Reshaping a nanobody against a LysM domain-containing protein

A tyrosine on a loop stands out in this binding site, whose other residues, including a tryptophan, a phenylalanine and acidic side chains, lie in helices. The target is a LysM domain-containing protein from Selenomonadaceae, possibly just one domain of it, and the binder is a nanobody. All structures are modelled, and every verdict on binding is a prediction drawn from them, not a measurement.

Target sequence: MVGIAAISIGLTSRPAADTHLVEITYTVQPGDTWWSIVEHFRDMDADDRYIFDYKHEMEQLNGGIDTGNLTPGQTLRIQYRAKN

Starting nanobody: EVQLVESGGGLVEAGGSLRLSCVASGLTFSDYFLAWFRQVPGQEREFVSHISPSGRHTYYADSVKGRFTISRDNAKNAMYLQMNELKPDDTAVYYCAAGDPDLDSSRPAEGYDFWGQGTQVTVSS

Co-folded model of the target and the binder:
Amino acid sequence: MVGIAAISIGLTSRPAADTHLVEITYTVQPGDTWWSIVEHFRDMDADDRYIFDYKHEMEQLNGGIDTGNLTPGQTLRIQYRAKN
Amino acid sequence: EVQLVESGGGLVEAGGSLRLSCVASGLTFSDYFLAWFRQVPGQEREFVSHISPSGRHTYYADSVKGRFTISRDNAKNAMYLQMNELKPDDTAVYYCAAGDPDLDSSRPAEGYDFWGQGTQVTVSS
Repeated sequence: MVGIAAISIGLTSRPAADTHLVEITYTVQPGDTWWSIVEHFRDMDADDRYIFDYKHEMEQLNGGIDTGNLTPGQTLRIQYRAKN
Repeated sequence: EVQLVESGGGLVEAGGSLRLSCVASGLTFSDYFLAWFRQVPGQEREFVSHISPSGRHTYYADSVKGRFTISRDNAKNAMYLQMNELKPDDTAVYYCAAGDPDLDSSRPAEGYDFWGQGTQVTVSS
């Protein structure tokens, strides 16, 4: 039995409702900025996180990324919580 | 040169309303977070509200939530603050700011690199 709850406790233990974590690999498109990507996926996030908290989490997920110099075709790891 | 110019301040009785505007030149607002701050002489600048580059994410200080509404019009390179139910405690110089903050909630002005000269709002009882 995998104790998924133990991992989420270390990060956040407020999973409230029926949600699940989604992770995708996003390919940067022409015209994207870091903020346009962050705002787009924050809009999908069921946890309704403050935009800067969400941004910080995505930056941690992509450690070492130069958010000011995104290149079309570059890949990013993106996570959000979706409703079941 | 970059200029942010606030307007719309003035004297108003408690319970009244004002609408502040900020128009930029030399800077394209759509690339930036925009914010309103306010300052009473002898005090630190206080965060009032900010709005994301798209305009879809707005945030307010608890002291103004429900009374103030921030908005932006990227096509006009402008930002607005609708202030309703004004109180004497809202008296301050209001500043328009633009930047790319990496918000630490203890230092909300950090990351805002462009500032206007301010517009005075005075609320009488």

Numbering runs sequentially along each chain, not by an antibody scheme. Each candidate makes one replacement in the working design, the best so far, and is compared with it. Replacements are always in the binder.

What happens with P53A, in CDR2, where the proline rests against the target's Trp35?

Prediction: The replacement is strongly deleterious and is dropped. The complex can no longer be modelled reliably. Proline probably both covers the tryptophan and holds the loop in shape.

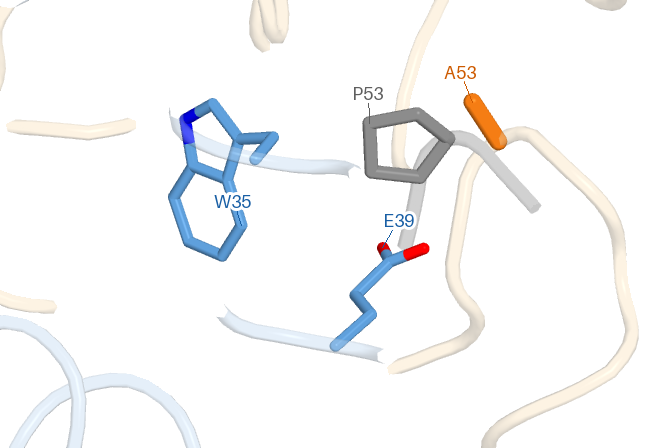
P53A beside the target's Trp35 and Glu39, with the old side chain gray, the new one orange and target residues blue. In every panel, a dashed line is a polar contact in that particular model; the discussion ignores those that don't recur across predictions.

What does S106G do at a CDR3 serine with no consistent target contact?

Prediction: The candidate ranks higher and becomes the working design. Glycine only grazes the target's Tyr50 and Phe52, but other contacts shift: the hydrogen bond to the target's Trp35 passes from binder Asp100 to the backbone of Pro101, and binder His50 settles against Tyr50. Glycine may let CDR3 adopt a better-fitting shape.

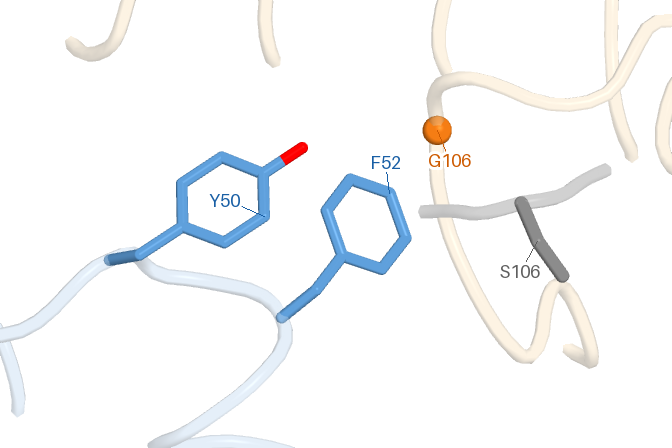
S106G near the target's Tyr50 and Phe52, with the old binder laid onto the new pose.

How does S105D fare next door, where serine just brushes the target's Phe52?

Prediction: Binding is expected to be boosted, and the replacement is kept. Aspartate hydrogen-bonds to the target's Tyr50, as binder Arg107 now does too. A short carboxylate seems well placed to engage this tyrosine.

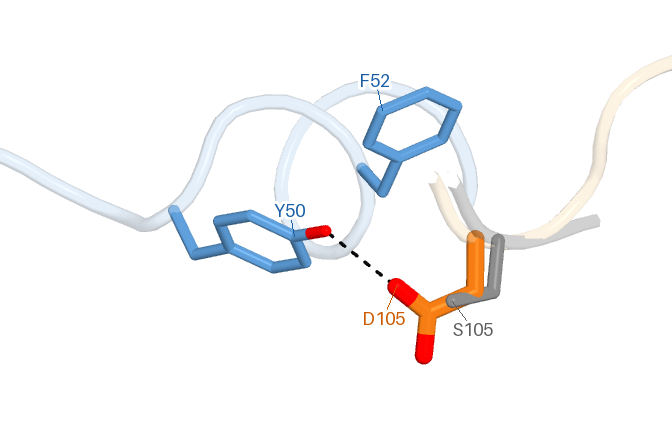
S105D with the target's Tyr50 and Phe52.

What about S54R, at a CDR2 serine that hydrogen-bonds to the target's Glu39 through both backbone and side chain?

Prediction: The modelled interaction gets weaker, so serine stays. Arginine keeps the backbone bond and lies along the target's Ser36 and Glu39, but forms no salt bridge. Opposite charge apparently cannot substitute for a well-placed hydroxyl.

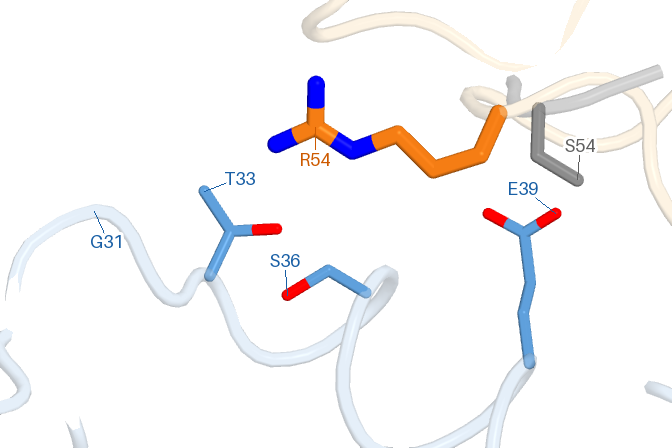
S54R with the target's Gly31, Thr33, Ser36 and Glu39.

How does Y59L affect a CDR2 position whose ring leans on the target's Tyr50?

Prediction: It is inferior by the score and is discarded. Leucine still touches Tyr50, but the hydrogen bonds from binder Gly106 and Arg107 to that residue disappear. The ring may help hold the tyrosine where CDR3 can reach it.

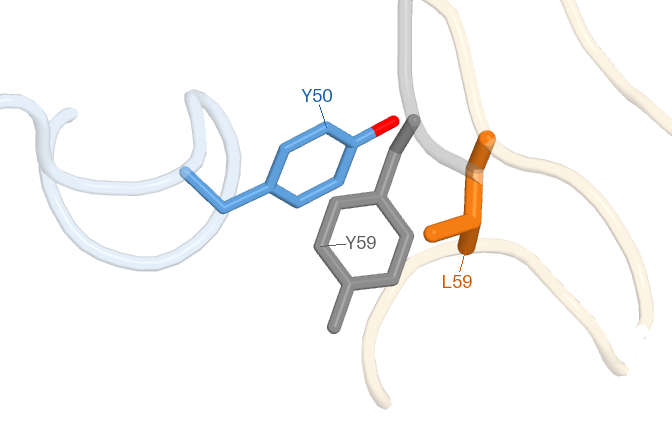
Y59L against the target's Tyr50.

What follows from S52Y, where the CDR2 serine sits against the target's Glu39 and hydrogen-bonds to it?

Prediction: The candidate ranks far lower and is set aside. No dependable binding pose emerges, most likely because the ring is too bulky for this close approach.

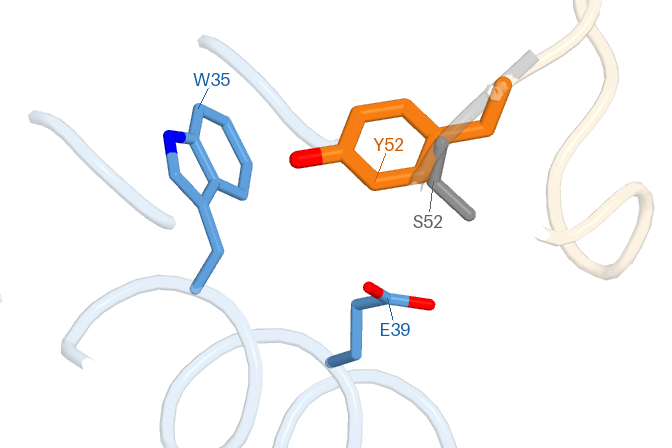
S52Y near the target's Trp35 and Glu39.

And S52D, at the same serine bonded to the target's Glu39?

Prediction: Modelled binding diminishes sharply, and serine is retained. Aspartate puts a negative charge beside the glutamate, and binder His57 loses its bond to that side chain. Repulsion is the likely cause; with the tyrosine result, this suggests a need for a small, neutral hydrogen-bond donor.

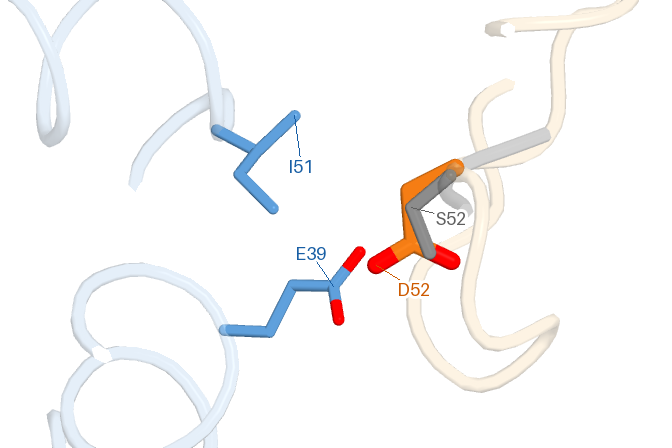
S52D with the target's Glu39 and Ile51.

What does L103M do in CDR3, where leucine touches the target's Phe52 and its backbone hydrogen-bonds to the target's Lys55?

Prediction: It is deleterious and is not adopted. Methionine preserves both interactions, so the contacts do not explain the decline.

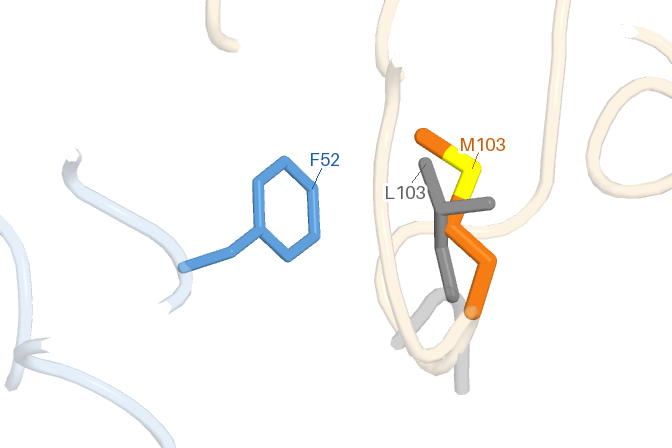
L103M against the target's Phe52.

How does F33L fare in CDR1, where phenylalanine spans the target's Trp35 and Phe52?

Prediction: The modelled interaction becomes much weaker, and the candidate is dropped. Leucine holds Phe52 but loses Trp35, while the backbone bonds of binder Ser54 and Pro101 to the target vanish. Its shape seems to fit poorly between these rings.

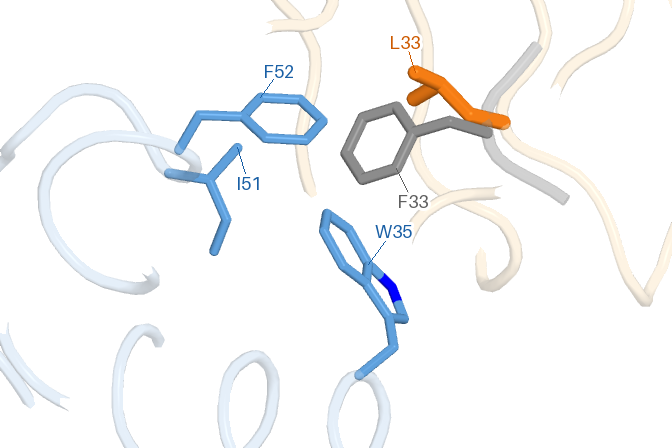
F33L with the target's Trp35, Ile51 and Phe52.

What about S54G, at the serine whose hydroxyl and backbone both bond to the target's Glu39?

Prediction: It ranks far lower, so Ser54 remains. Only the backbone bond survives, and binder His57 loses its own bond to Glu39. The same losses accompany arginine, pointing to the hydroxyl as part of a network around the glutamate.

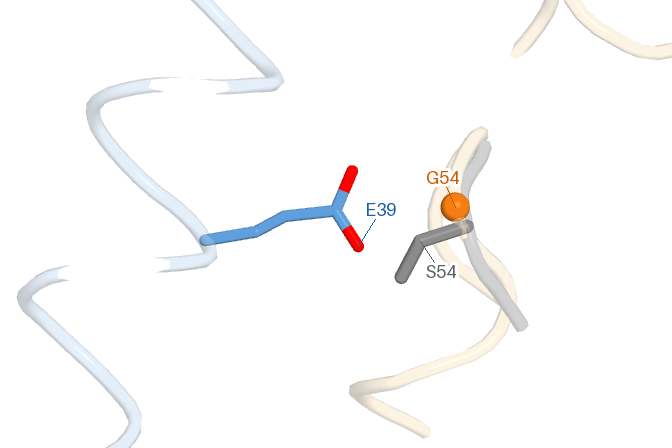
S54G beside the target's Glu39.

What is the effect of D104M, at a CDR3 aspartate that only skims the target's Phe52 and Lys55?

Prediction: The replacement is heavily deleterious and is discarded. Methionine gains contact with Phe52 and a backbone bond to Lys55, but binder Ser54 and His57 lose bonds to the target's Glu39, and Pro101 its bond to Trp35. The local gain appears to pull the rest of the interface out of alignment.

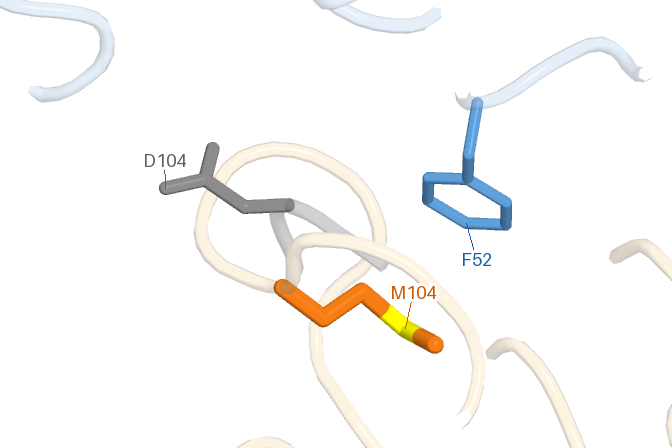
D104M near the target's Phe52, with the old binder laid onto the new pose.

How does R107L fare, where the CDR3 arginine lies against the target's Tyr50 and hydrogen-bonds to it?

Prediction: Expected binding diminishes, and arginine stays. Leucine scarcely reaches the tyrosine, and binder Gly106 loses its backbone bond there. Arginine's length and polar tip probably both matter.

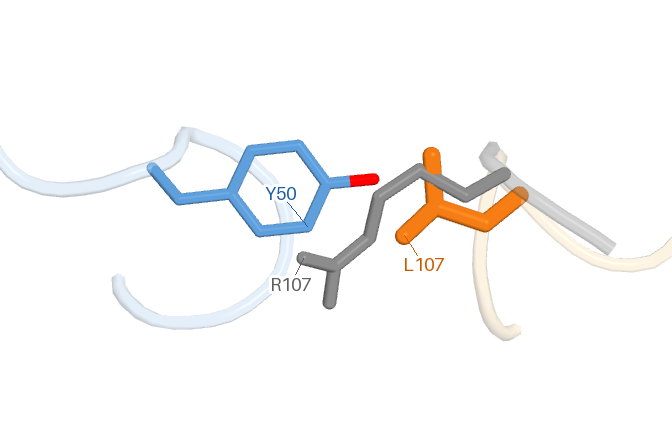
R107L beside the target's Tyr50.

What does D105E do to the aspartate that hydrogen-bonds to the target's Tyr50?

Prediction: This candidate is inferior by the score and is left behind. Glutamate merely brushes the target's Phe52, and Tyr50 loses its bonds to binder positions 105, 106 and 107. The charge is unchanged, so the extra length probably misplaces the carboxylate.

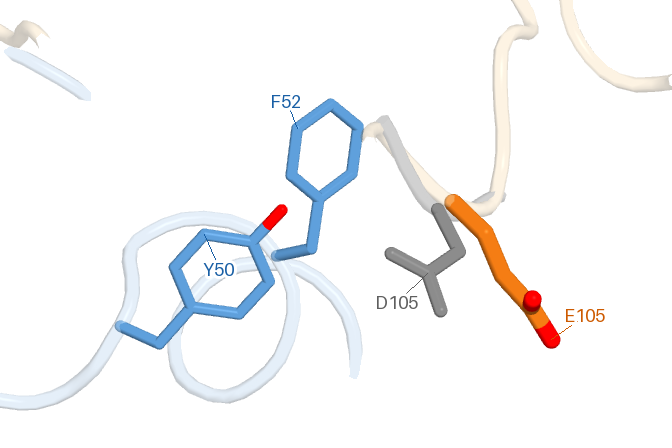
D105E with the target's Tyr50 and Phe52.

What happens with G106I, at the glycine whose backbone now bonds to the target's Tyr50?

Prediction: It ranks much lower, and glycine is kept. Isoleucine gives up that bond and contacts the target's Phe52, while binder Leu103 loses its hold on the ring. Since serine also ranks below glycine, this stretch of loop may work best without a side chain.

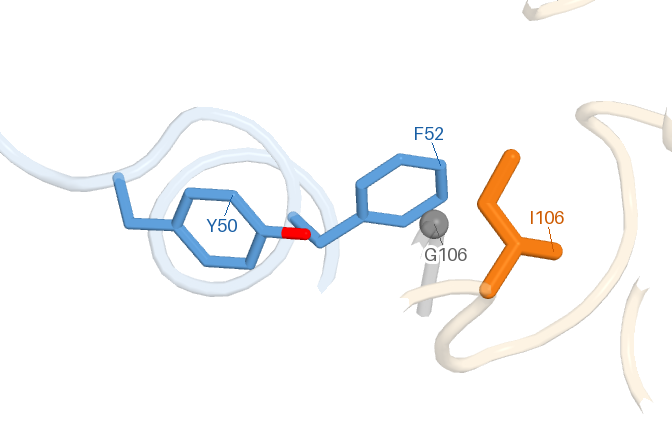
G106I with the target's Tyr50 and Phe52.

What about F33V, at the CDR1 phenylalanine touching the target's Trp35 and Phe52?

Prediction: The replacement is beneficial and joins the working design. Valine touches both rings, as phenylalanine does, so the contacts alone do not explain the gain. Given the leucine result, shrinking is not enough; valine's compact shape, branched close to the backbone, may fit better.

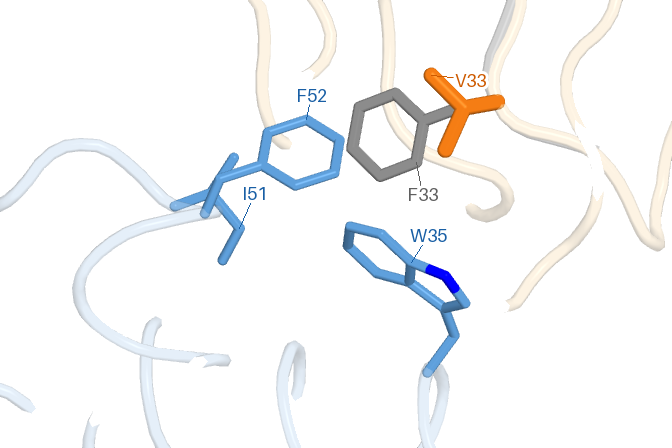
F33V with the target's Trp35, Ile51 and Phe52.

What does L34M do at the neighbouring CDR1 leucine, which has no stable target contact?

Prediction: It is essentially neutral, and leucine stays. Methionine makes no lasting contact either, consistent with a position outside the interface.

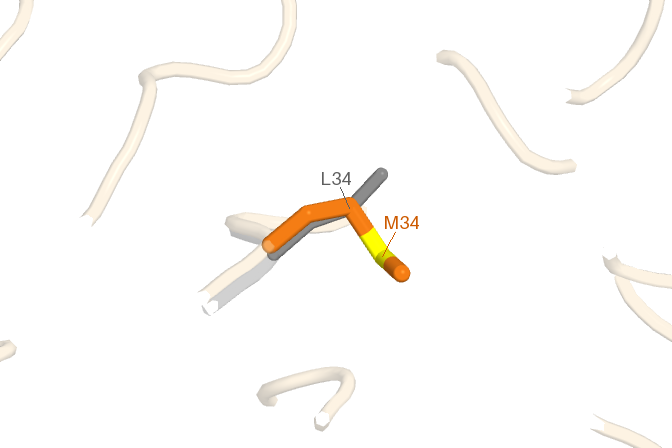
L34M, with no target residue close enough to be drawn.

How does D105A fare at the aspartate bonded to the target's Tyr50?

Prediction: The modelled interaction weakens greatly, so Asp105 stays. Alanine cannot make that bond, and binder Leu103 loses the target's Phe52 and Lys55. A new salt bridge from binder Asp104 to Lys55 does not compensate. Aspartate outranks serine, glutamate and alanine, suggesting that both reach and polarity count.

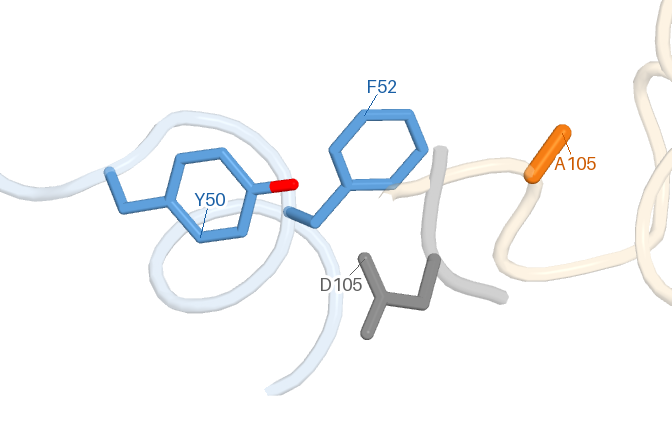
D105A with the target's Tyr50 and Phe52.

What follows from R56Y, where the CDR2 arginine forms a salt bridge with the target's Asp43?

Prediction: The candidate ranks lower and is not kept. Tyrosine touches Asp43 and hydrogen-bonds to it, but a neutral partner seems to suit this acidic patch less than a positive one.

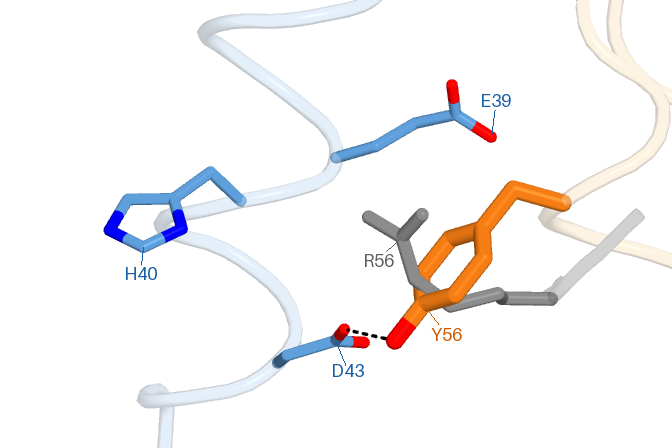
R56Y with the target's Glu39, His40 and Asp43.

And L103I, at the leucine that meets the target's Phe52 and bonds through its backbone to Lys55?

Prediction: The ranking is about the same, so leucine remains. Isoleucine keeps both interactions. Set beside methionine, this hints that a branched hydrophobic side chain suits the spot.

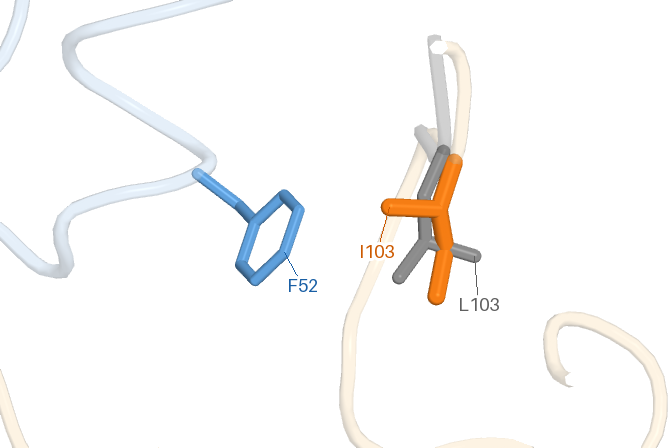
L103I against the target's Phe52.

The best design overall carries F33V/S105D/G106 in place of the original Phe33, Ser105 and Ser106. It ranks far above the starting nanobody, and its interface is predicted with confidence.

Final nanobody: EVQLVESGGGLVEAGGSLRLSCVASGLTFSDYVLAWFRQVPGQEREFVSHISPSGRHTYYADSVKGRFTISRDNAKNAMYLQMNELKPDDTAVYYCAAGDPDLDDGRPAEGYDFWGQGTQVTVSS

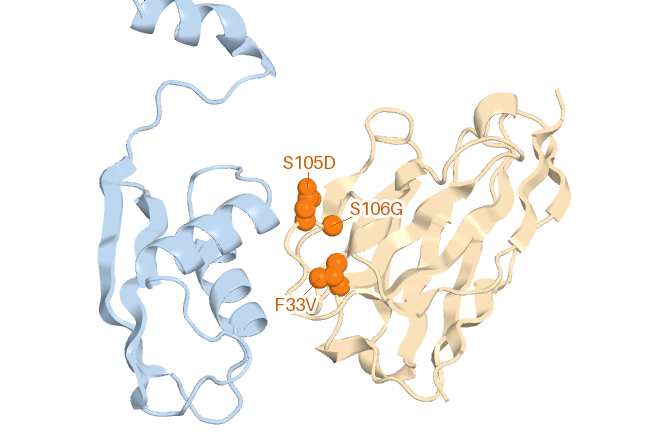
The whole final complex, with the target pale blue, the binder pale orange and side chains that differ from the start as orange spheres.

What does this target want from a binder? At its acidic Glu39 and Asp43, the predictions favor small hydroxyls at binder positions 52 and 54 and a positive Arg56, with His57 bonding to both acids. At its Trp35 and Phe52, they favor closely fitted hydrophobic side chains: Val33, Pro53, and leucine or isoleucine at 103. Around its Tyr50, they favor the rings of binder His50 and Tyr59, alongside hydrogen bonds from a short Asp105, the backbone of Gly106 and a long Arg107.

The predictions argue against bulk or negative charge at binder position 52, losing the hydroxyl at 54 or the proline at 53, leucine at 33, and a side chain at 106. They also disfavor hydrophobic replacements at 104 and 106 that gain contact with the target's Phe52 while disturbing hydrogen bonds.